# Design review: an antibody Fv against a Paraburkholderia DUF7249 protein

The binder covers a mostly helical, strongly acidic surface of a DUF7249 family protein from an unclassified Paraburkholderia. Glutamates and aspartates lie among aromatic and aliphatic side chains, and the site extends into an adjoining loop.

Target sequence: MVDKYNGWTNYETWAVHLWLTNDEGTYHYFCEVIDELKANFEEGDEDAHAEIVGELARHLEAEHEAHMPPMPTSVYTDLLTHALGMVNWHEIAAAMMED

Starting Fv: VH: QVQLQESGAELVRPGASVKLSCKASGYSFTLSTINWVKQRPGQGLEWIGNIKHRKGKTNYNQKFKDKATLTVDKSSNTAYIQLSSPTSEDSAVYYCTRTYLPKDYWGQGTTLTVSA VL: DIQLTQSPALMSASPGEKVTMTCSASSSVSRMYWYQQKPRSSPKPWIYLASLLNSGVPARFSGSGSGTSYSLTISSMEAEDAATYYCQQDSDTSSTFGGGTKLELK

Here is the predicted structure of the unmutated complex.
Amino acid sequence: MVDKYNGWTNYETWAVHLWLTNDEGTYHYFCEVIDELKANFEEGDEDAHAEIVGELARHLEAEHEAHMPPMPTSVYTDLLTHALGMVNWHEIAAAMMED
Amino acid sequence: QVQLQESGAELVRPGASVKLSCKASGYSFTLSTINWVKQRPGQGLEWIGNIKHRKGKTNYNQKFKDKATLTVDKSSNTAYIQLSSPTSEDSAVYYCTRTYLPKDYWGQGTTLTVSA
Amino acid sequence: DIQLTQSPALMSASPGEKVTMTCSASSSVSRMYWYQQKPRSSPKPWIYLASLLNSGVPARFSGSGSGTSYSLTISSMEAEDAATYYCQQDSDTSSTFGGGTKLELK
């Protein structure tokens, strides 16, 4: 059994969330993404929360992949790719929805 | 790989209703909003309105409220704009667009010509 | 509805010159976008959320502003930058485009 890290699935998920929420520009950008997604739903829509969280998770992953600096293949890029594969983007998205 | 494919150029007579299409591919259509934009030759851009795919809710520019009708066909992922009673003032390029941060997707435009 | 006024309507710049154009809103807007359009082409998304560059936009471009006053700046004019630039505000239920600024190479 693997314990959670600071209440998160793992260290990688905690670290990504920490950096995301402590950078004002990045945080504001994703707040705008959330607002854009919410505009597709009417008040009282029971499915809205789950659908928004799912789409935000995909958006978070895509943005982080797009902003990865280009690097030549190496042991470092292998380790980075593995660590990013450990990130629970859905957990991060759910947490951002509660802010 | 989001793509918005618009219908081909149209030549219509005044008063003959016309319907232009915009087929979307490469993304989940559930959380889509499709906008329509008009541009007359040598002029700027005008927002006509938008339609939300999920439940077909529309918002219109007041100028176009009696001219344009926006619809969506969920089964084919296709949005439509219908122009009632076209006149020469409706001769323009019509764009469909989808705004989705950070990307903004535009169709290639459909040229509508209303002949005298 | 929110009206957007772009200034100037027409301007010229030589290669290397700094270019600044403005977009003024009749009331405060939340989301501001800029588009570049060349003749016989569809508009290209250029700047989103007032200050963020779309993919492929050269770093010499920047956007700034808030509330009712927005600007697009080119730090050093290049020949390929000659185009018409449009601002757009979007509230999700309503949207408005500015009249455009045509930028010509001198």

Every structure and binding effect here is predicted by computer, not measured. H: and L: mark the binder's heavy and light chains, and unprefixed residues belong to the target. Numbering is sequential along each chain. Each round builds on the reference, the best design so far.

## Round 1

H:leucine 31 to asparagine is paired with H:tyrosine 100 to lysine. H:Leu31, in CDR-H1, rests against Asn40, Phe41 and Glu55. H:Tyr100, in CDR-H3, hydrogen-bonds to Glu55 and contacts His59.

Per the model, the pair probably lowers affinity, so the reference stays. No reliable pose emerges, but lost nonpolar contact may outweigh any benefit of added positive charge.

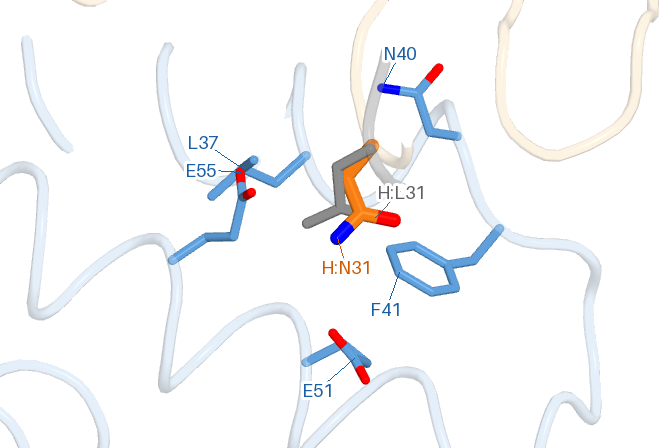
H:leucine 31 to asparagine near Asn40, Phe41 and Glu55, with the old side chain gray, the new one orange and target residues blue. These views use one predicted model apiece and draw its polar contacts as dashes; some don't hold up in repeat predictions, and the text doesn't count them.

## Round 2

L:tyrosine 48 to tryptophan accompanies L:leucine 49 to valine. The framework tyrosine lies against Tyr29, and the CDR-L2 leucine against Glu32.

The prediction flags a possible affinity loss, and both are dropped. The variant cannot be placed with confidence. A larger ring beside a shorter side chain may fit this helix poorly.

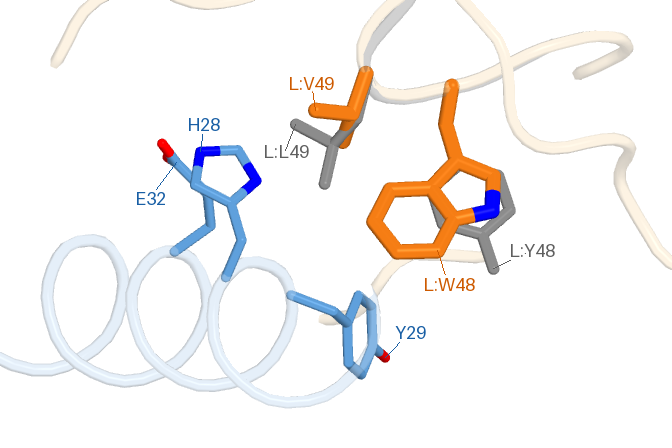
L:tyrosine 48 to tryptophan and L:leucine 49 to valine, overlaid on the reference pose near His28, Tyr29 and Glu32.

## Round 3

The replacements are H:leucine 31 to phenylalanine and L:aspartate 92 to serine. The leucine contacts Asn40, Phe41 and Glu55, while the CDR-L3 aspartate meets Ala39.

The predicted grip is about as tight as before, leaving the reference unchanged. H:Phe31 also reaches Leu37 and Glu51, whereas L:Ser92 only grazes the target. Glu36 gains a salt bridge to L:Arg31 but loses its hydrogen bond to the H:Leu101 backbone, so the effects may cancel.

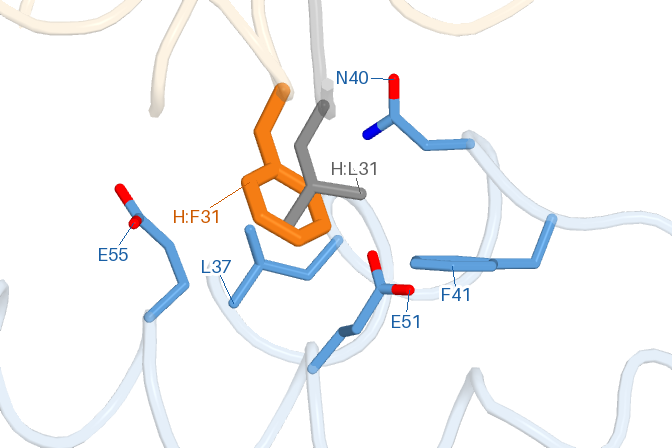
H:leucine 31 to phenylalanine among Leu37, Asn40, Phe41, Glu51 and Glu55.

## Round 4

This round combines H:tyrosine 100 to leucine, H:leucine 101 to histidine and L:aspartate 92 to asparagine. H:Tyr100 engages Glu55 and His59, and L:Asp92 touches Ala39. H:Leu101 contacts Tyr29, Glu32 and Val33, its backbone hydrogen-bonding to Glu36 and His59.

In the model, the variant performs on par with the reference, which stays. H:His101 and L:Asn92 both hydrogen-bond to Glu36. Those bonds may be offset by the faint contact of H:Leu100 and by L:Asp90 approaching the like-charged Glu36.

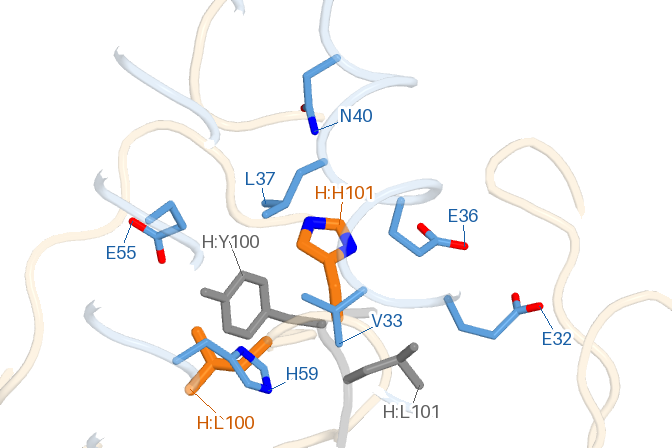
H:leucine 101 to histidine and H:tyrosine 100 to leucine near Glu36, Glu55 and His59.

## Round 5

H:arginine 54 to glycine joins H:threonine 99 to aspartate and H:leucine 101 to serine. H:Arg54, in CDR-H2, lies on Phe41 and forms salt bridges with Asp45 and Glu51. H:Thr99 brushes Glu36, and H:Leu101 covers Tyr29, Glu32 and Val33.

The variant is predicted to be a compromised binder and is set aside. It has no dependable pose, but removing a cation, adding an acid and shrinking a nonpolar side chain could each hurt here.

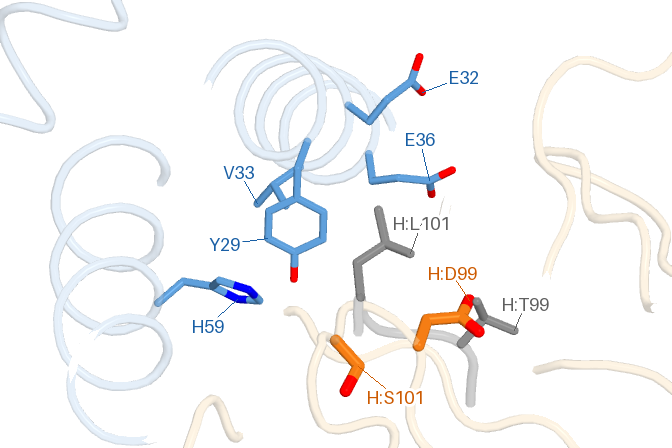
H:leucine 101 to serine and H:threonine 99 to aspartate near Tyr29, Val33 and Glu36.

## Round 6

H:leucine 101 to tryptophan comes with L:arginine 31 to tyrosine. The leucine sits against Tyr29, Glu32 and Val33, while the CDR-L1 arginine just reaches Glu32.

The computed verdict is probably a worse binder, and the reference holds. The pose is uncertain. Tryptophan may be too bulky, or the arginine's attraction to nearby acids may be missed.

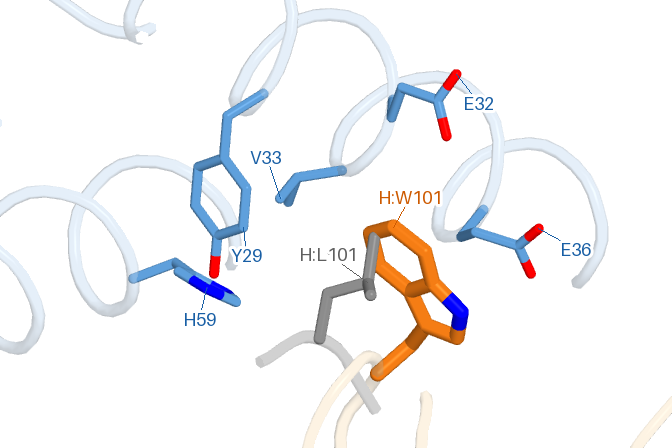
H:leucine 101 to tryptophan beside Tyr29, Glu32 and Val33.

## Round 7

The replacements are H:lysine 55 to isoleucine, in CDR-H2, and L:aspartate 92 to asparagine. The lysine skims Asp45, and the aspartate contacts Ala39.

Per the model, the pair probably boosts affinity, and this becomes the reference. H:Ile55 settles against Asn40 and Glu42, while L:Asn92 makes only glancing contacts. Glu36 trades its bond to the H:Leu101 backbone for a hydrogen bond to H:Thr33 and a salt bridge to L:Arg31. Better packing and the removal of an acid may both contribute.

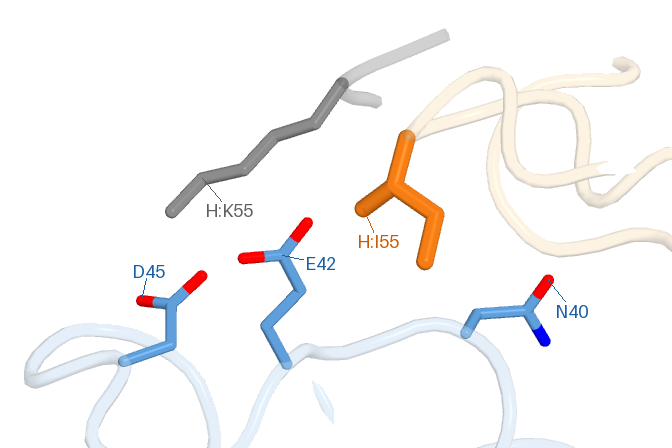
H:lysine 55 to isoleucine near Asn40, Glu42 and Asp45.

## Round 8

H:isoleucine 55 to arginine joins H:leucine 101 to tyrosine and L:arginine 31 to tyrosine. H:Ile55 contacts Asn40 and Glu42, and L:Arg31 pairs with Glu36. H:Leu101 now meets Val33, Leu37 and His59, with a backbone hydrogen bond to Tyr29.

The prediction flags a possible large affinity loss, so none is kept. With no trustworthy pose, a lost salt bridge and disturbed packing are only plausible causes.

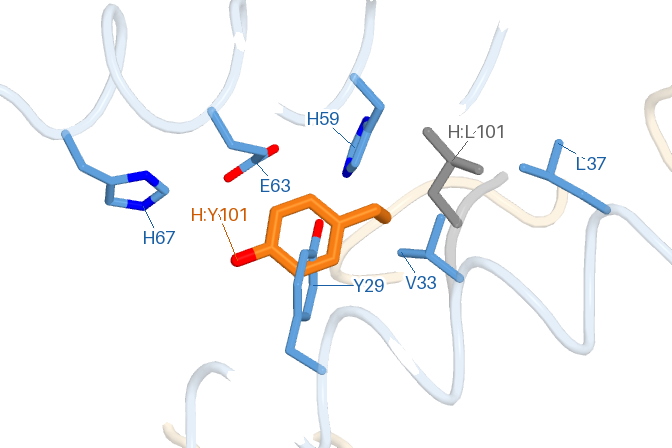
H:leucine 101 to tyrosine, overlaid on the reference pose near Tyr29, Val33, Leu37 and His59.

## Round 9

This round combines H:leucine 31 to phenylalanine, H:histidine 53 to glutamine and H:leucine 101 to phenylalanine. H:Leu31 touches Leu37, Phe41 and Glu55, H:His53 grazes Asn40, and H:Leu101 lies against Val33, Leu37 and His59.

The predicted grip is tighter than before, and all three enter the reference. H:Phe31 adds contact with Asn40, H:Phe101 spreads over Tyr29, Glu32, Val33 and Glu36, and H:Gln53 has no persistent partner. Aromatic packing may explain the gain, although no single replacement is isolated.

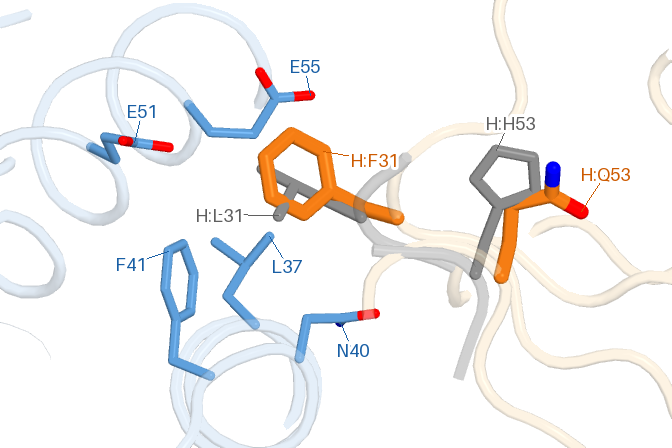
H:leucine 31 to phenylalanine and H:histidine 53 to glutamine near Leu37, Asn40 and Phe41.

## Round 10

H:threonine 33 to glutamate accompanies H:phenylalanine 101 to tyrosine. The CDR-H1 threonine now only brushes Glu36, while the phenylalanine covers Tyr29, Glu32, Val33 and Glu36.

In the model, the variant performs worse than the reference and is dropped. H:Tyr101 shifts to His59, hydrogen-bonding to Glu63 and, through its backbone, Arg58. H:Glu33 finds no steady partner, and L:Arg31 loses a salt bridge with Glu32. The added acid or hydroxyl may push the binder into a poorer position.

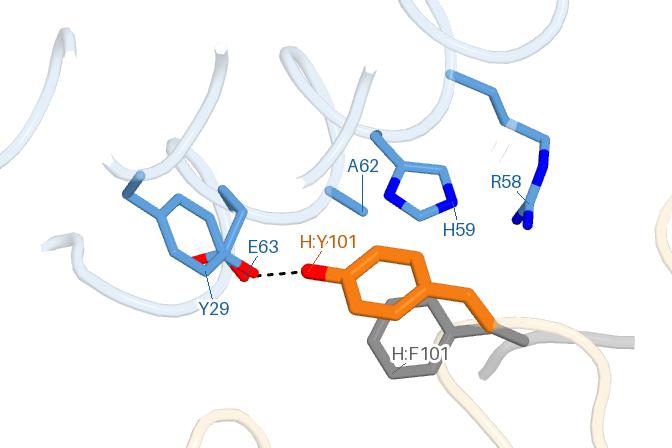
H:phenylalanine 101 to tyrosine near Arg58, His59 and Glu63, with the old binder overlaid on the new pose.

## Round 11

H:phenylalanine 31 to asparagine is paired with L:arginine 31 to tyrosine. The phenylalanine contacts Leu37, Asn40, Phe41 and Glu55, and the arginine bridges to Glu32 and Glu36.

The variant is predicted to be a severely compromised binder, so the reference stays. No reliable pose results, but giving up both nonpolar packing and charge pairing is the likely cost.

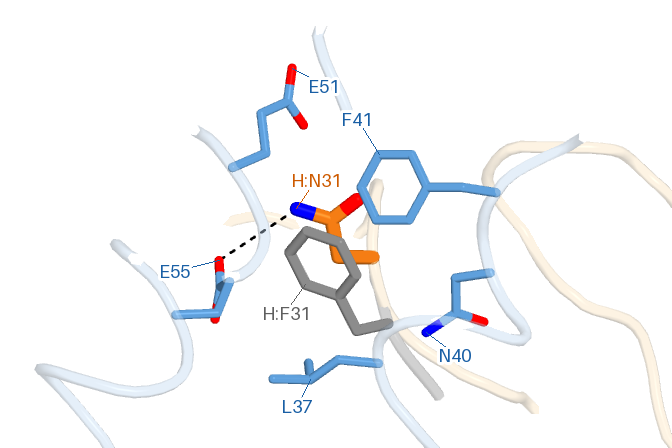
H:phenylalanine 31 to asparagine among Leu37, Asn40, Phe41 and Glu55.

## Round 12

The replacements are H:phenylalanine 101 to histidine and L:leucine 52 to arginine. The phenylalanine spans Tyr29, Glu32, Val33 and Glu36, whereas the CDR-L2 leucine has no stable target contact.

The computed verdict is probably a worse binder, and neither is kept. L:Arg52 forms a salt bridge with Glu63, but H:His101 retains only Tyr29 and Val33. The new bridge apparently fails to repay the lost packing.

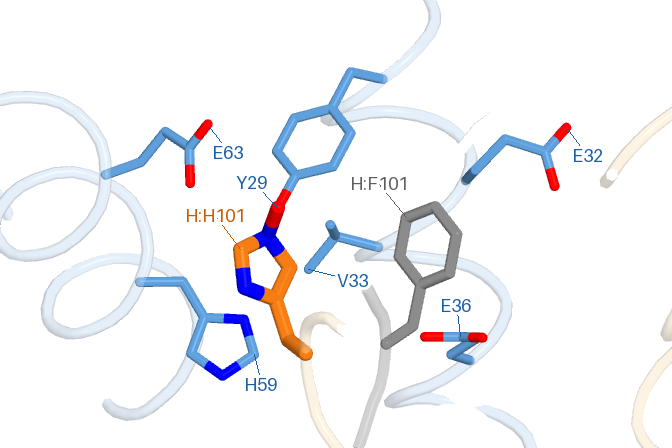
H:phenylalanine 101 to histidine near Tyr29, Val33, Glu36 and Glu63.

## Round 13

H:phenylalanine 31 to asparagine joins H:isoleucine 55 to histidine and H:phenylalanine 101 to histidine. H:Phe31 occupies the patch around Leu37 and Phe41, H:Ile55 touches Asn40, and H:Phe101 lies along the helix from Tyr29 to Glu36.

Per the model, the combination probably lowers affinity sharply, and it is discarded. Its placement is uncertain, but making these nonpolar positions polar likely removes too much packing.

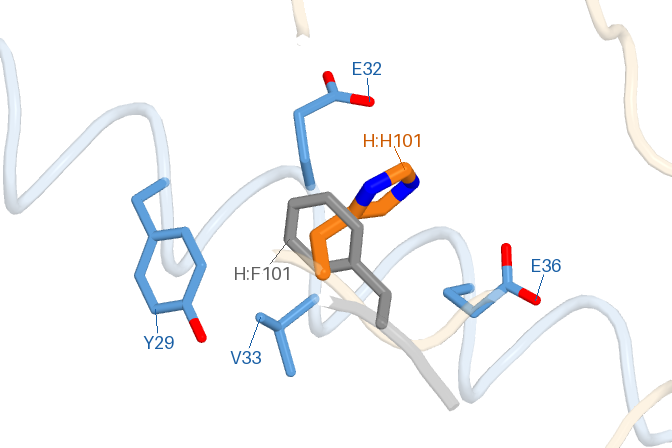
H:phenylalanine 101 to histidine beside Tyr29, Glu32, Val33 and Glu36.

## Round 14

H:phenylalanine 101 to histidine comes with H:proline 102 to valine. The phenylalanine contacts Tyr29, Glu32, Val33 and Glu36, and the proline only Tyr29.

The prediction flags a possible affinity gain, making this the reference. H:Val102 takes over the phenylalanine's contacts and adds a backbone hydrogen bond to Glu36. H:His101 rests against Val33 and His59, hydrogen-bonding to Glu55 and His59 and, through its backbone, Tyr29 and Glu36. L:Arg31 exchanges its Glu36 bridge for a bond to the Glu32 backbone. Unlike in round 12, a neighbor supplies the vacated packing, which may free histidine for polar contacts.

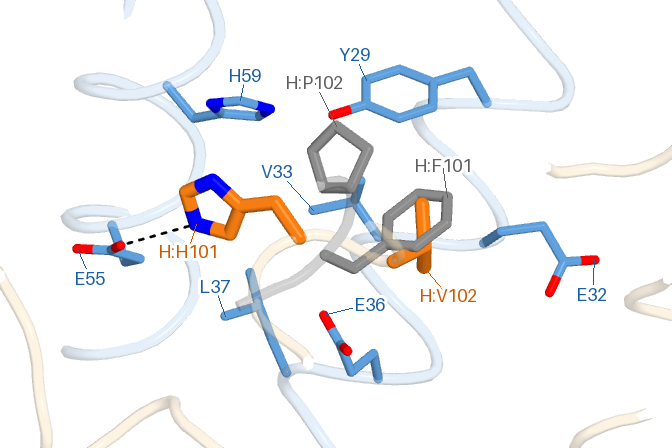
H:phenylalanine 101 to histidine and H:proline 102 to valine near Tyr29, Glu36, Glu55 and His59.

## Round 15

This round combines H:tyrosine 100 to leucine, L:serine 30 to lysine and L:leucine 52 to arginine. H:Tyr100 hydrogen-bonds to Glu55, L:Ser30 skims Glu32, and L:Leu52 grazes Tyr29.

The predicted grip is tighter than before, and all three are carried forward. L:Lys30 forms a salt bridge with Asp35, while L:Arg52 lies on Tyr29 and hydrogen-bonds to the Gly25 backbone. H:Leu100 makes little contact, but the H:Phe31 backbone gains a bond to Asn40. Added positive charge plausibly suits this acidic surface, though the contributions are not separated.

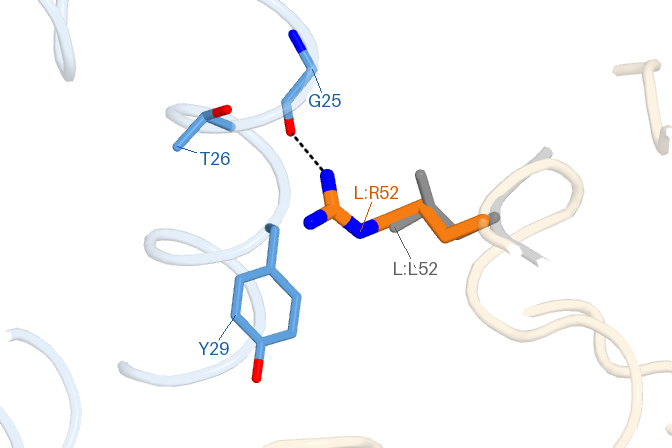
L:leucine 52 to arginine beside Gly25, Thr26 and Tyr29.

## Round 16

H:phenylalanine 31 to leucine joins H:arginine 54 to tyrosine and H:threonine 99 to serine. H:Phe31 contacts Leu37, Asn40, Phe41, Glu51 and Glu55. H:Arg54 lies on Phe41 and bridges to Asp45 and Glu51, and H:Thr99 brushes Glu36.

In the model, the variant performs worse than the reference, which stands. H:Tyr54 touches Phe41 and Glu51 but cannot form salt bridges, and H:Leu31 no longer reaches Glu51. These losses probably outweigh new hydrogen bonds, including one from H:Ser99 to Glu36.

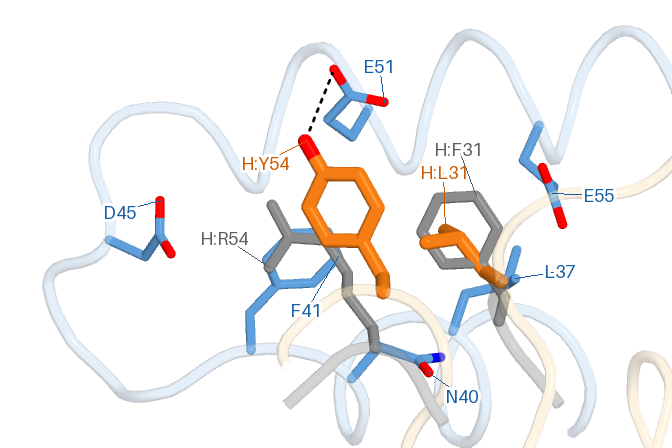
H:phenylalanine 31 to leucine and H:arginine 54 to tyrosine near Phe41, Asp45 and Glu51.

## What the target wants

The best design comes from round 15. It is predicted to bind far better than the starting Fv, with a confidently modelled interface.

Final Fv: VH: QVQLQESGAELVRPGASVKLSCKASGYSFTFSTINWVKQRPGQGLEWIGNIKQRIGKTNYNQKFKDKATLTVDKSSNTAYIQLSSPTSEDSAVYYCTRTLHVKDYWGQGTTLTVSA VL: DIQLTQSPALMSASPGEKVTMTCSASSSVKRMYWYQQKPRSSPKPWIYLASRLNSGVPARFSGSGSGTSYSLTISSMEAEDAATYYCQQDSNTSSTFGGGTKLELK

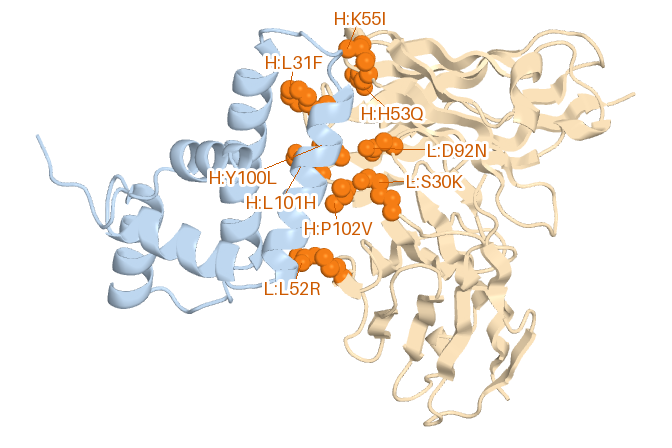
The final complex, with the target pale blue, the binder pale orange and side chains that differ from the start as orange spheres.

The predictions favor nonpolar packing flanked by positive charge, although every replacement is tested alongside others. Around Leu37, Asn40 and Phe41, they favor phenylalanine at H:31 and isoleucine at H:55. In CDR-H3, they favor hydrogen-bonding histidine at H:101 when valine at H:102 covers Val33. With proline there, phenylalanine at H:101 fares best. Tyrosine at H:100 appears dispensable.

Around this core, the preferred design pairs H:Arg54 with Asp45 and Glu51, H:Lys103 with Glu63, L:Lys30 with Asp35, and L:Arg31 with Glu32 and Asp35. L:Tyr48, L:Leu49 and L:Arg52 gather around Tyr29.

The predictions argue against asparagine at H:31, tyrosine at L:31, losing H:Arg54, and acids at H:33 or H:99. Serine, tyrosine and tryptophan at H:101 likewise appear only in variants predicted to bind more weakly.